# Side-chain swaps in a nanobody against molybdopterin-guanine dinucleotide biosynthesis protein A

The target, bacterial molybdopterin-guanine dinucleotide biosynthesis protein A: MSHKICRVVSFEKVAPFTLRVRFDDDTVQVIDFRTVLAGELYGPLQDASLFDQVRIDPEVHTLVWPNGADFDPAILHDWPESGEALKGLAKNWTSPHPETQRASR

The starting nanobody: QLQLVESGGGLVQAGGSLRLSCTASGSTGNMGWFRQGPGKEREFVAYIFAEDGSTYYADSVKGRFTISRDNAKNTLYLQMNSLKSEDTAVYYCAADTLTGGRYREVWGKGTRVTVSS

This is the structural model for those sequences.
């Protein structure tokens, strides 16, 4: 635990919007990104032609897209836990607040 | 410790067929086939998900190759039809196995496929 550096080493597309990501500690994660592609920066990645242009940034060792979107490699590495949290945040971004609903009439 | 053993490679004429097998020594998660042609980087070929058995293929093999799994035999298959010279490669079986709460990849030693024209 005390020495782990989460660096993305390689990835393969294994389904639409789904990457199998390999890390420098030999961990692999199969990540379906579709559920977290929301908001101004990540929402455009719902276009498959943009999503499929993902690459590994050689300086920060994580996934990056041409529009500047990226992920903290630790979030990718711990995806079973972190992905659920991000899914919840994405839903909250699109849900109206009860108080603001009444005000926005 | 999980071991993967591929078999079924060989020499075949273009247009021909081969079936590759990969037998696992124990339980696996998702499995797939990868290949490395002469002077090339290893590339993805096909993948099968343990949860629902859904499959995905590289564009270069879609429609010609079929991945399947026999859970009773712990064996992964790759049926390769309409083979082309560019399919010449060492084919590797890979499995995602749970170790210490994390999935890790395990590779077989590979089986050579040579497609002659």
């Amino acid at each position: 635990m005390s020495h782990k550096i989460c660096r993305v080493v390689s990835f393969e597309k294994v389904a639409p919007f789904t990457l199998r990501v390999r890390f420098d500690d030999d961990t692999v994660q199969v990540i379906d990104f579709r559920t977290v592609l929301a908001g101004e920066l990540y929402g455009p990645l719902q276009d498959a032609s943009l999503f499929d242009q993902v690459r590994i940034d050689p300086e920060v060792h994580t996934l990056v897209w041409p529009n500047g979107a990226d992920f903290d490699p630790a979030i990718l590495h711990d995806w079973p836990e972190s992905g659920e949290a991000l899914k919840g945040l994405a839903k909250n971004w699109t849900s109206p607040h009860p108080e603001t609903q009444r005000a926005s009439r | 410790q999980l071991q993967l053993v591929e078999s079924g490679g060989g020499l075949v004429q273009a247009g021909g067929s081969l079936r590759l097998s990969c037998t696992a020594s124990g339980s696996t998660g998702n499995m797939g086939w990868f290949r490395q042609g002469p002077g090339k980087e290893r590339e993805f070929v096909a993948y099968i998900f343990a949860e629902d058995g859904s499959t995905y293929y590289a564009d270069s093999v879609k429609g010609r190759f079929t991945i399947s799994r026999d859970n009773a035999k712990n064996t992964l298959y790759l049926q390769m039809n309409s083979l082309k010279s560019e399919d010449t490669a060492v084919y590797y079986c890979a499995a995602d196995t749970l170790t210490g709460g994390r999935y890790r990849e395990v590779w077989g030693k590979g089986t050579r496929v040579t497609v002659s024209s």

The site centred on target strands carrying Glu12 to Ala15, Arg20, Arg22, Asp26 to Val28 and Val30, bordered by loops and the helical residues His77 and Asp78. Numbering is sequential along each chain, not an antibody scheme. All structures and changes in binding were computed, and none was confirmed by measurement.

## The target's arginine pair and its neighbours

Round 1 swapped binder Asp96 to Gln, and the variant was predicted to bind less tightly than the start. Asp96 had formed a salt bridge with target Arg20 and rested against Val28. The variant could not be placed reliably, but a neutral amide would be expected to forfeit the charge pairing.

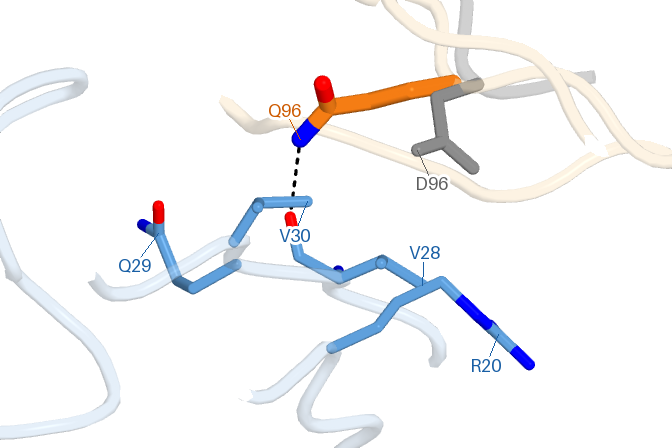
Asp96 to Gln near target Arg20, Val28 and Val30, with the old side chain gray, the new one orange and target residues blue. In every panel, a dashed line is a polar contact in that particular model; the text counts only contacts that most of the models share.

In round 2, with binder Arg104 to Ile and Glu105 to Asp, the modelled interaction was weakened. Arg104 had hydrogen-bonded to the backbone of target Asp25, while Glu105 had formed salt bridges with target Arg20 and Arg22. Isoleucine's side chain cannot donate a hydrogen bond, and aspartate may have been too short, though no dependable structure supported either explanation.

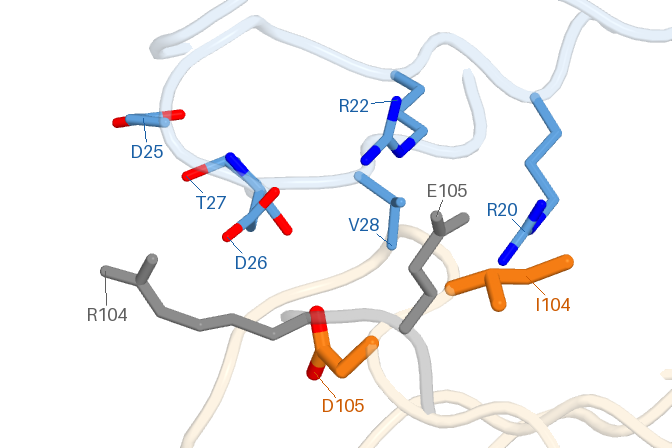
Arg104 to Ile and Glu105 to Asp, overlaid on the earlier pose near target Arg20, Arg22 and Asp25.

Round 3 combined binder Tyr47 to Asp, Arg104 to Thr and Glu105 to Asp: probably looser than the start, by prediction. Tyr47 had lain against target Val14 and Arg20. The new geometry was uncertain, but replacing that ring with a small acid plausibly cost nonpolar contact, alongside any losses at the other positions.

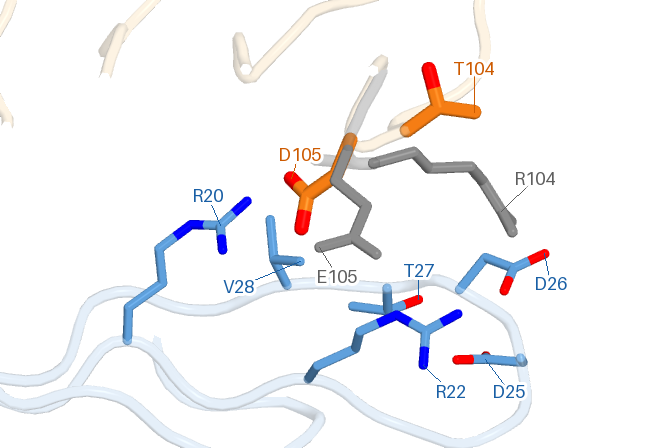
Arg104 to Thr and Glu105 to Asp, overlaid on the earlier pose near target Arg20, Arg22 and Asp25.

The round 4 binder, carrying Tyr47 to Phe, Tyr103 to Phe and Glu105 to Trp, was predicted to bind less tightly. Tyr103 had made a backbone-to-backbone hydrogen bond with target Val28, which phenylalanine could in principle keep. Tryptophan could not replace Glu105's salt bridges, making it a natural suspect, but there was no reliable pose and the swaps were not separated.

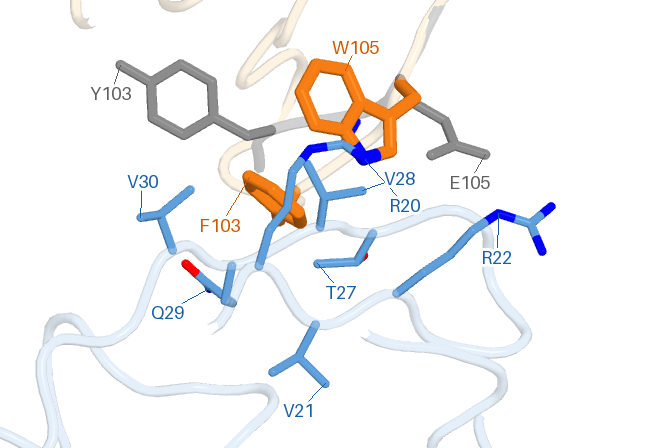
Tyr103 to Phe and Glu105 to Trp, overlaid on the earlier pose near target Arg20, Arg22 and Val28.

## The patch around target Val14

With binder Tyr47 to Phe, Tyr56 to Trp and Glu105 to Val in round 5, the computed interaction was weakened. Tyr56 had covered target Lys13 to Pro16 and hydrogen-bonded to Lys13. A larger ring may have fitted poorly, and valine removed the charge facing the arginines, but the complex was too uncertain to tell.

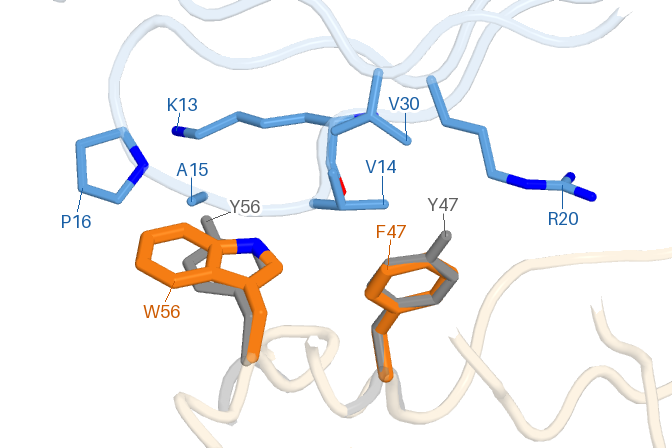
Tyr47 to Phe and Tyr56 to Trp, overlaid on the earlier pose near target Lys13, Val14 and Arg20.

Round 6 changed binder Phe49 to Leu: likely looser, according to the model, so the start remained the best design so far. Phe49 had nestled against target Val14, Ala15 and Val30. Leucine's placement was unresolved, but since it is also hydrophobic, the result suggested that the ring's size or flatness mattered.

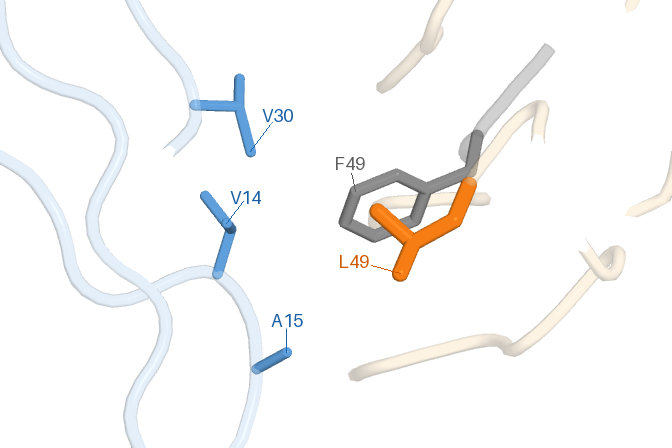
Phe49 to Leu beside target Val14, Ala15 and Val30.

## The strand edge at target Val28 and the adjoining face

Round 7 swapped binder Tyr103 to Val, and this variant was predicted to bind more tightly, becoming the best design so far. The backbone bond to target Val28 survived, while side-chain contact moved from Val28 to Leu86. Binder Leu98 also met target Lys87, although binder Tyr56 lost contact with Pro16 and binder Asp96 with Val28. Valine favors extended backbones, which may have suited this strand pairing.

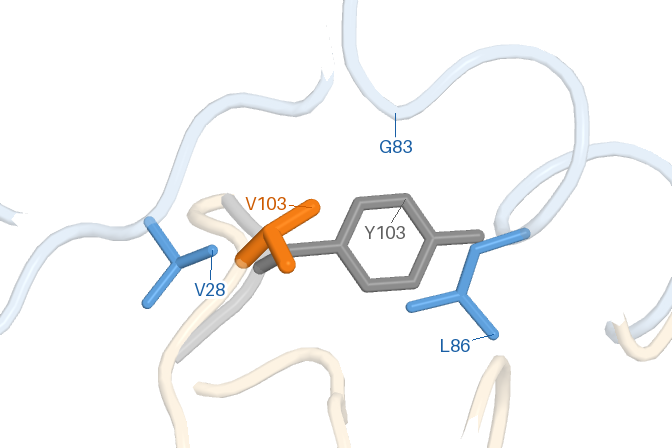
Tyr103 to Val near target Val28 and Leu86, with the old binder overlaid on the new pose.

In round 8, adding binder Tyr47 to Gly and Phe49 to Met to the Val103 design greatly weakened the predicted interaction. Both rings had touched target Val14, with Tyr47 also reaching target Arg20 and Phe49 target Val30. No trustworthy pose emerged, but glycine and a flexible methionine would probably leave this patch poorly covered.

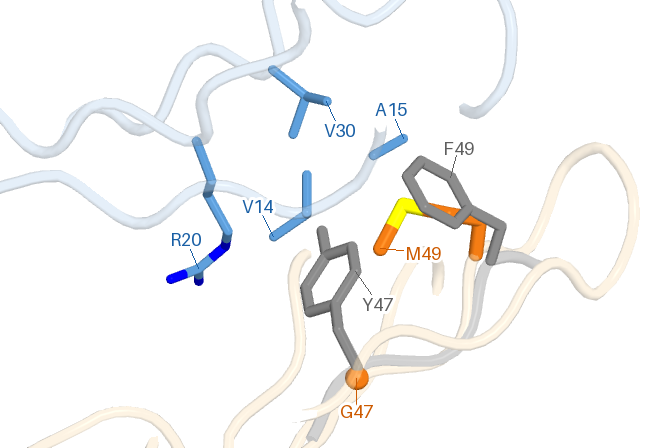
Tyr47 to Gly and Phe49 to Met, overlaid on the earlier pose near target Val14, Arg20 and Val30.

Round 9 paired binder Ala50 to Val with Tyr56 to Glu: expected to be far looser than the best design so far. Ala50 had only grazed target Leu89, whereas Tyr56 had lain along target Lys13, Val14 and Ala15. Glutamate seemed a poor substitute for that broad ring, though without a settled structure, crowding by valine could not be excluded.

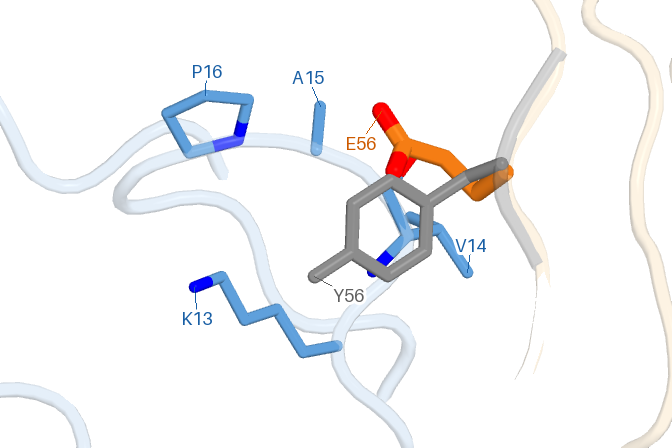
Tyr56 to Glu, overlaid on the earlier pose near target Lys13 to Pro16.

The round 10 binder, with Val103 to Glu alone, was predicted to bind far less tightly. Glu103 kept the backbone bond to target Val28 but leaned on that residue instead of Leu86, and binder Leu98 lost its contact with target Lys87. The backbone bond was evidently not enough, perhaps because a charge sheds water at a cost beside nonpolar residues.

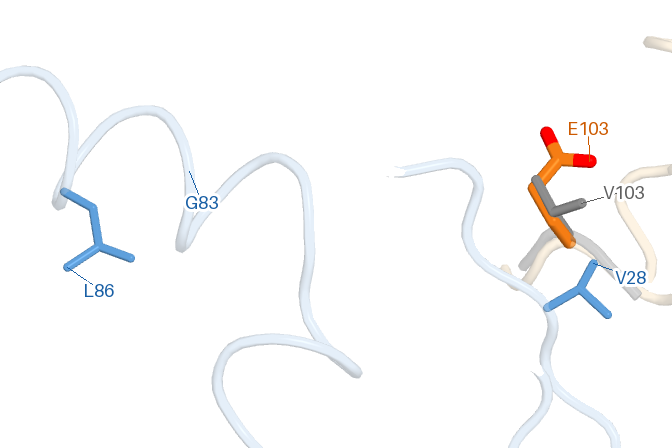
Val103 to Glu near target Val28, Gly83 and Leu86.

In round 11, with binder Ala50 to Val and Glu105 to Gln, the modelled interaction was greatly weakened. Glutamine is close to glutamate in size but lacks the charge that had paired with target Arg20 and Arg22. That loss was a plausible cause, yet the variant had no clear pose, and Ala50 to Val had also featured in round 9's large drop.

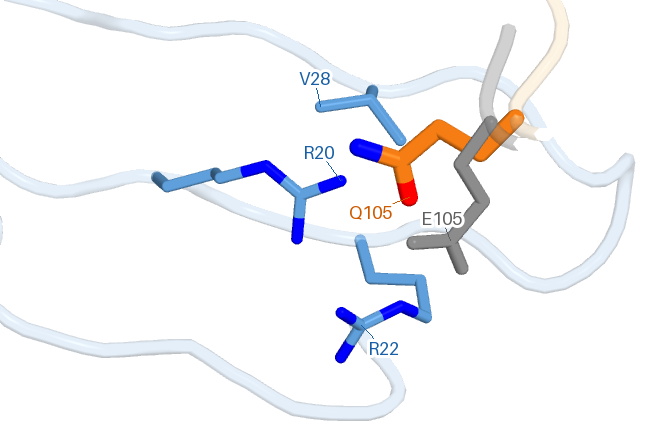
Glu105 to Gln, overlaid on the earlier pose near target Arg20, Arg22 and Val28.

## Target Asp25 to Thr27 and the periphery

Round 12 brought binder Ser27 to Glu, Val103 to Tyr and Arg104 to Tyr: probably tighter by prediction, and all were carried forward. Where Arg104 had bonded to the backbone of target Asp25, Tyr104 lay against target Asp26 and Thr27. Binder Glu105 gained a backbone-to-backbone bond with target Asp26, binder Arg102 met target Thr27, and binder Asp96 regained target Val28.

The restored Tyr103 kept its backbone bond, but the contacts with target Leu86 and Lys87 were lost, and binder position 27 had no stable partner before or after. Closer pairing along the strand may explain the gain, although no swap was isolated.

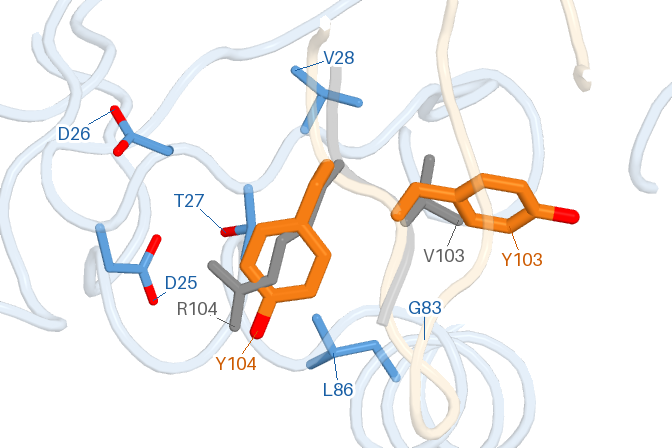
Val103 to Tyr and Arg104 to Tyr near target Asp25 to Val28 and Leu86.

Round 13 added binder Asp52 to Asn and Thr97 to Val, and the variant was predicted to bind more tightly, becoming the best design so far. Neither position touched the target consistently before or after, so the contacts did not explain the gain.

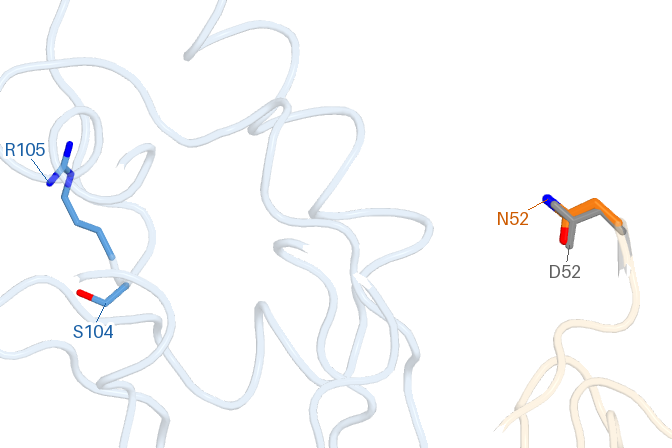
Binder Asp52 to Asn, shown with the target's Ser104 and Arg105.

## Around target Arg20

In round 14, with binder Asp96 to Met and Tyr103 to Leu, the computed interaction was much weakened. Methionine could not supply Asp96's salt bridge to target Arg20. Leucine could in principle retain the backbone bond to target Val28, but the model was too uncertain to show whether it did.

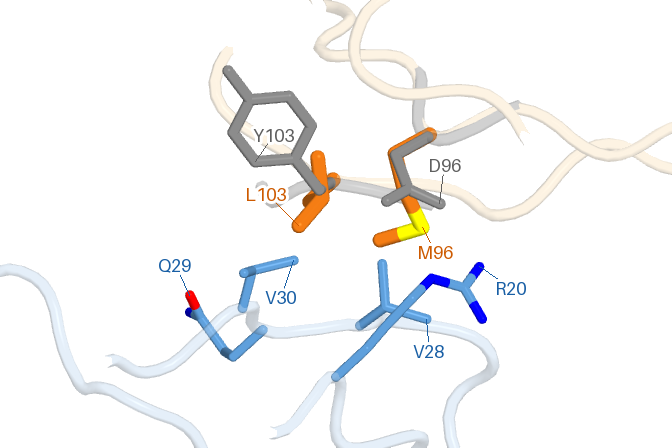
Asp96 to Met and Tyr103 to Leu, overlaid on the earlier pose near target Arg20 and Val28.

Round 15 combined binder Asp96 to Asn, Arg102 to Asn and Tyr103 to Leu: expected to be far looser. Arg102 had touched target Thr27, hydrogen-bonded to His77 and formed a salt bridge with Asp78. No firm pose was obtained, but the neutral asparagines presumably gave up charge pairing at both target Arg20 and Asp78.

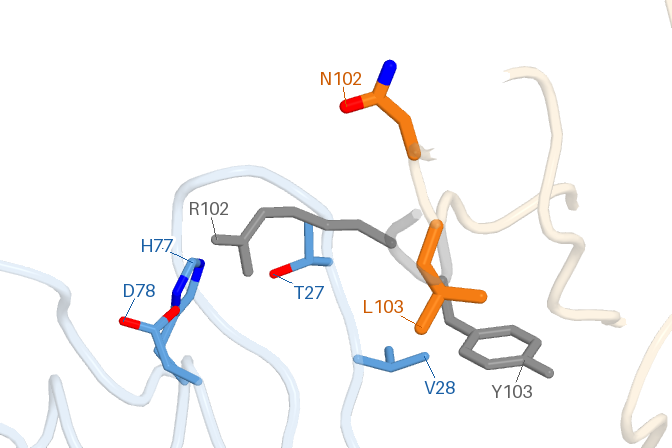
Arg102 to Asn and Tyr103 to Leu, overlaid on the earlier pose near target Val28, His77 and Asp78.

The round 16 binder, with Tyr47 to Ile and Asp96 to Tyr, was predicted to bind far less tightly. Both original residues had engaged target Arg20, one through its ring and the other through its charge. The swaps probably disrupted that arrangement, though the new side chains could not be located confidently.

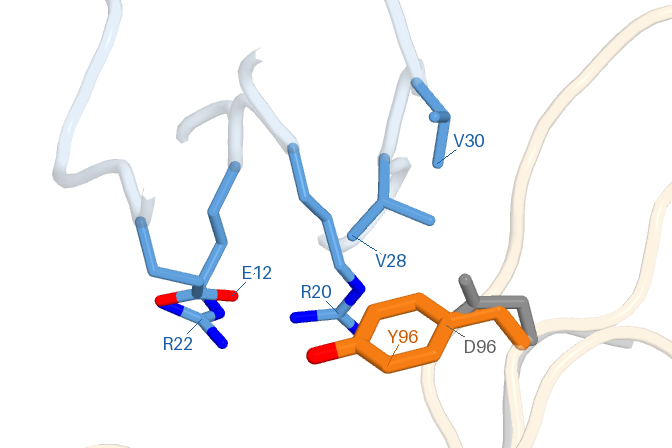
Asp96 to Tyr, overlaid on the earlier pose near target Arg20, Arg22 and Val28.

In round 17, binder Tyr47 to Leu alone greatly weakened the predicted interaction. Tyr47 had spanned target Val14 and Arg20. Although the new pose was uncertain, the result suggested a need for a ring, which can both cover a valine and lie flat against an arginine.

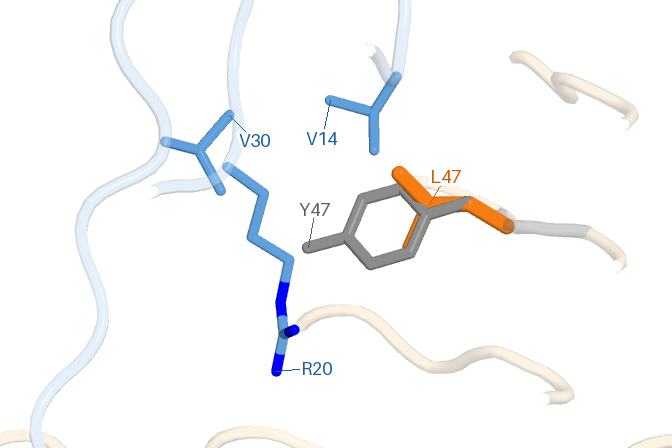
Tyr47 to Leu, overlaid on the earlier pose near target Val14, Arg20 and Val30.

## The whole interface

The best design overall came from round 13: QLQLVESGGGLVQAGGSLRLSCTASGETGNMGWFRQGPGKEREFVAYIFAENGSTYYADSVKGRFTISRDNAKNTLYLQMNSLKSEDTAVYYCAADVLTGGRYYEVWGKGTRVTVSS

It differed from the start by Ser27 to Glu, Asp52 to Asn, Thr97 to Val and Arg104 to Tyr. Its predicted binding was far better, and its interface was modelled with moderate confidence.

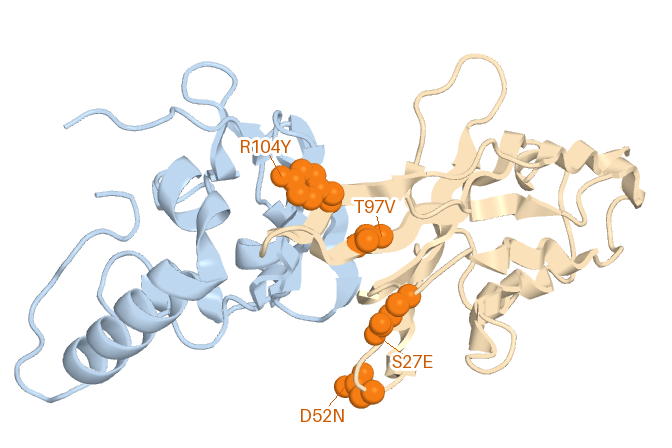
The final complex, with the target pale blue, the binder pale orange and side chains differing from the start as orange spheres.

The predictions favor a binder with aromatic rings at 47, 49 and 56 around target Val14, beside the untested binder Phe34 and Phe44 on target Glu12. They also favor matched charges: binder Asp96 facing target Arg20, Glu105 facing both Arg20 and Arg22 despite the target's nearby Glu12, and Arg102 facing target Asp78. Of these charges, only Asp96 was tested alone.

Along target Asp26 to Val28, they favor backbone pairing, with valine or tyrosine at binder position 103 and, in the best combination, tyrosine at 104. They argue against an acid at 103, against neutralizing the charged partners or shortening Glu105, and against replacing the rings at 47 and 49 with aliphatic side chains.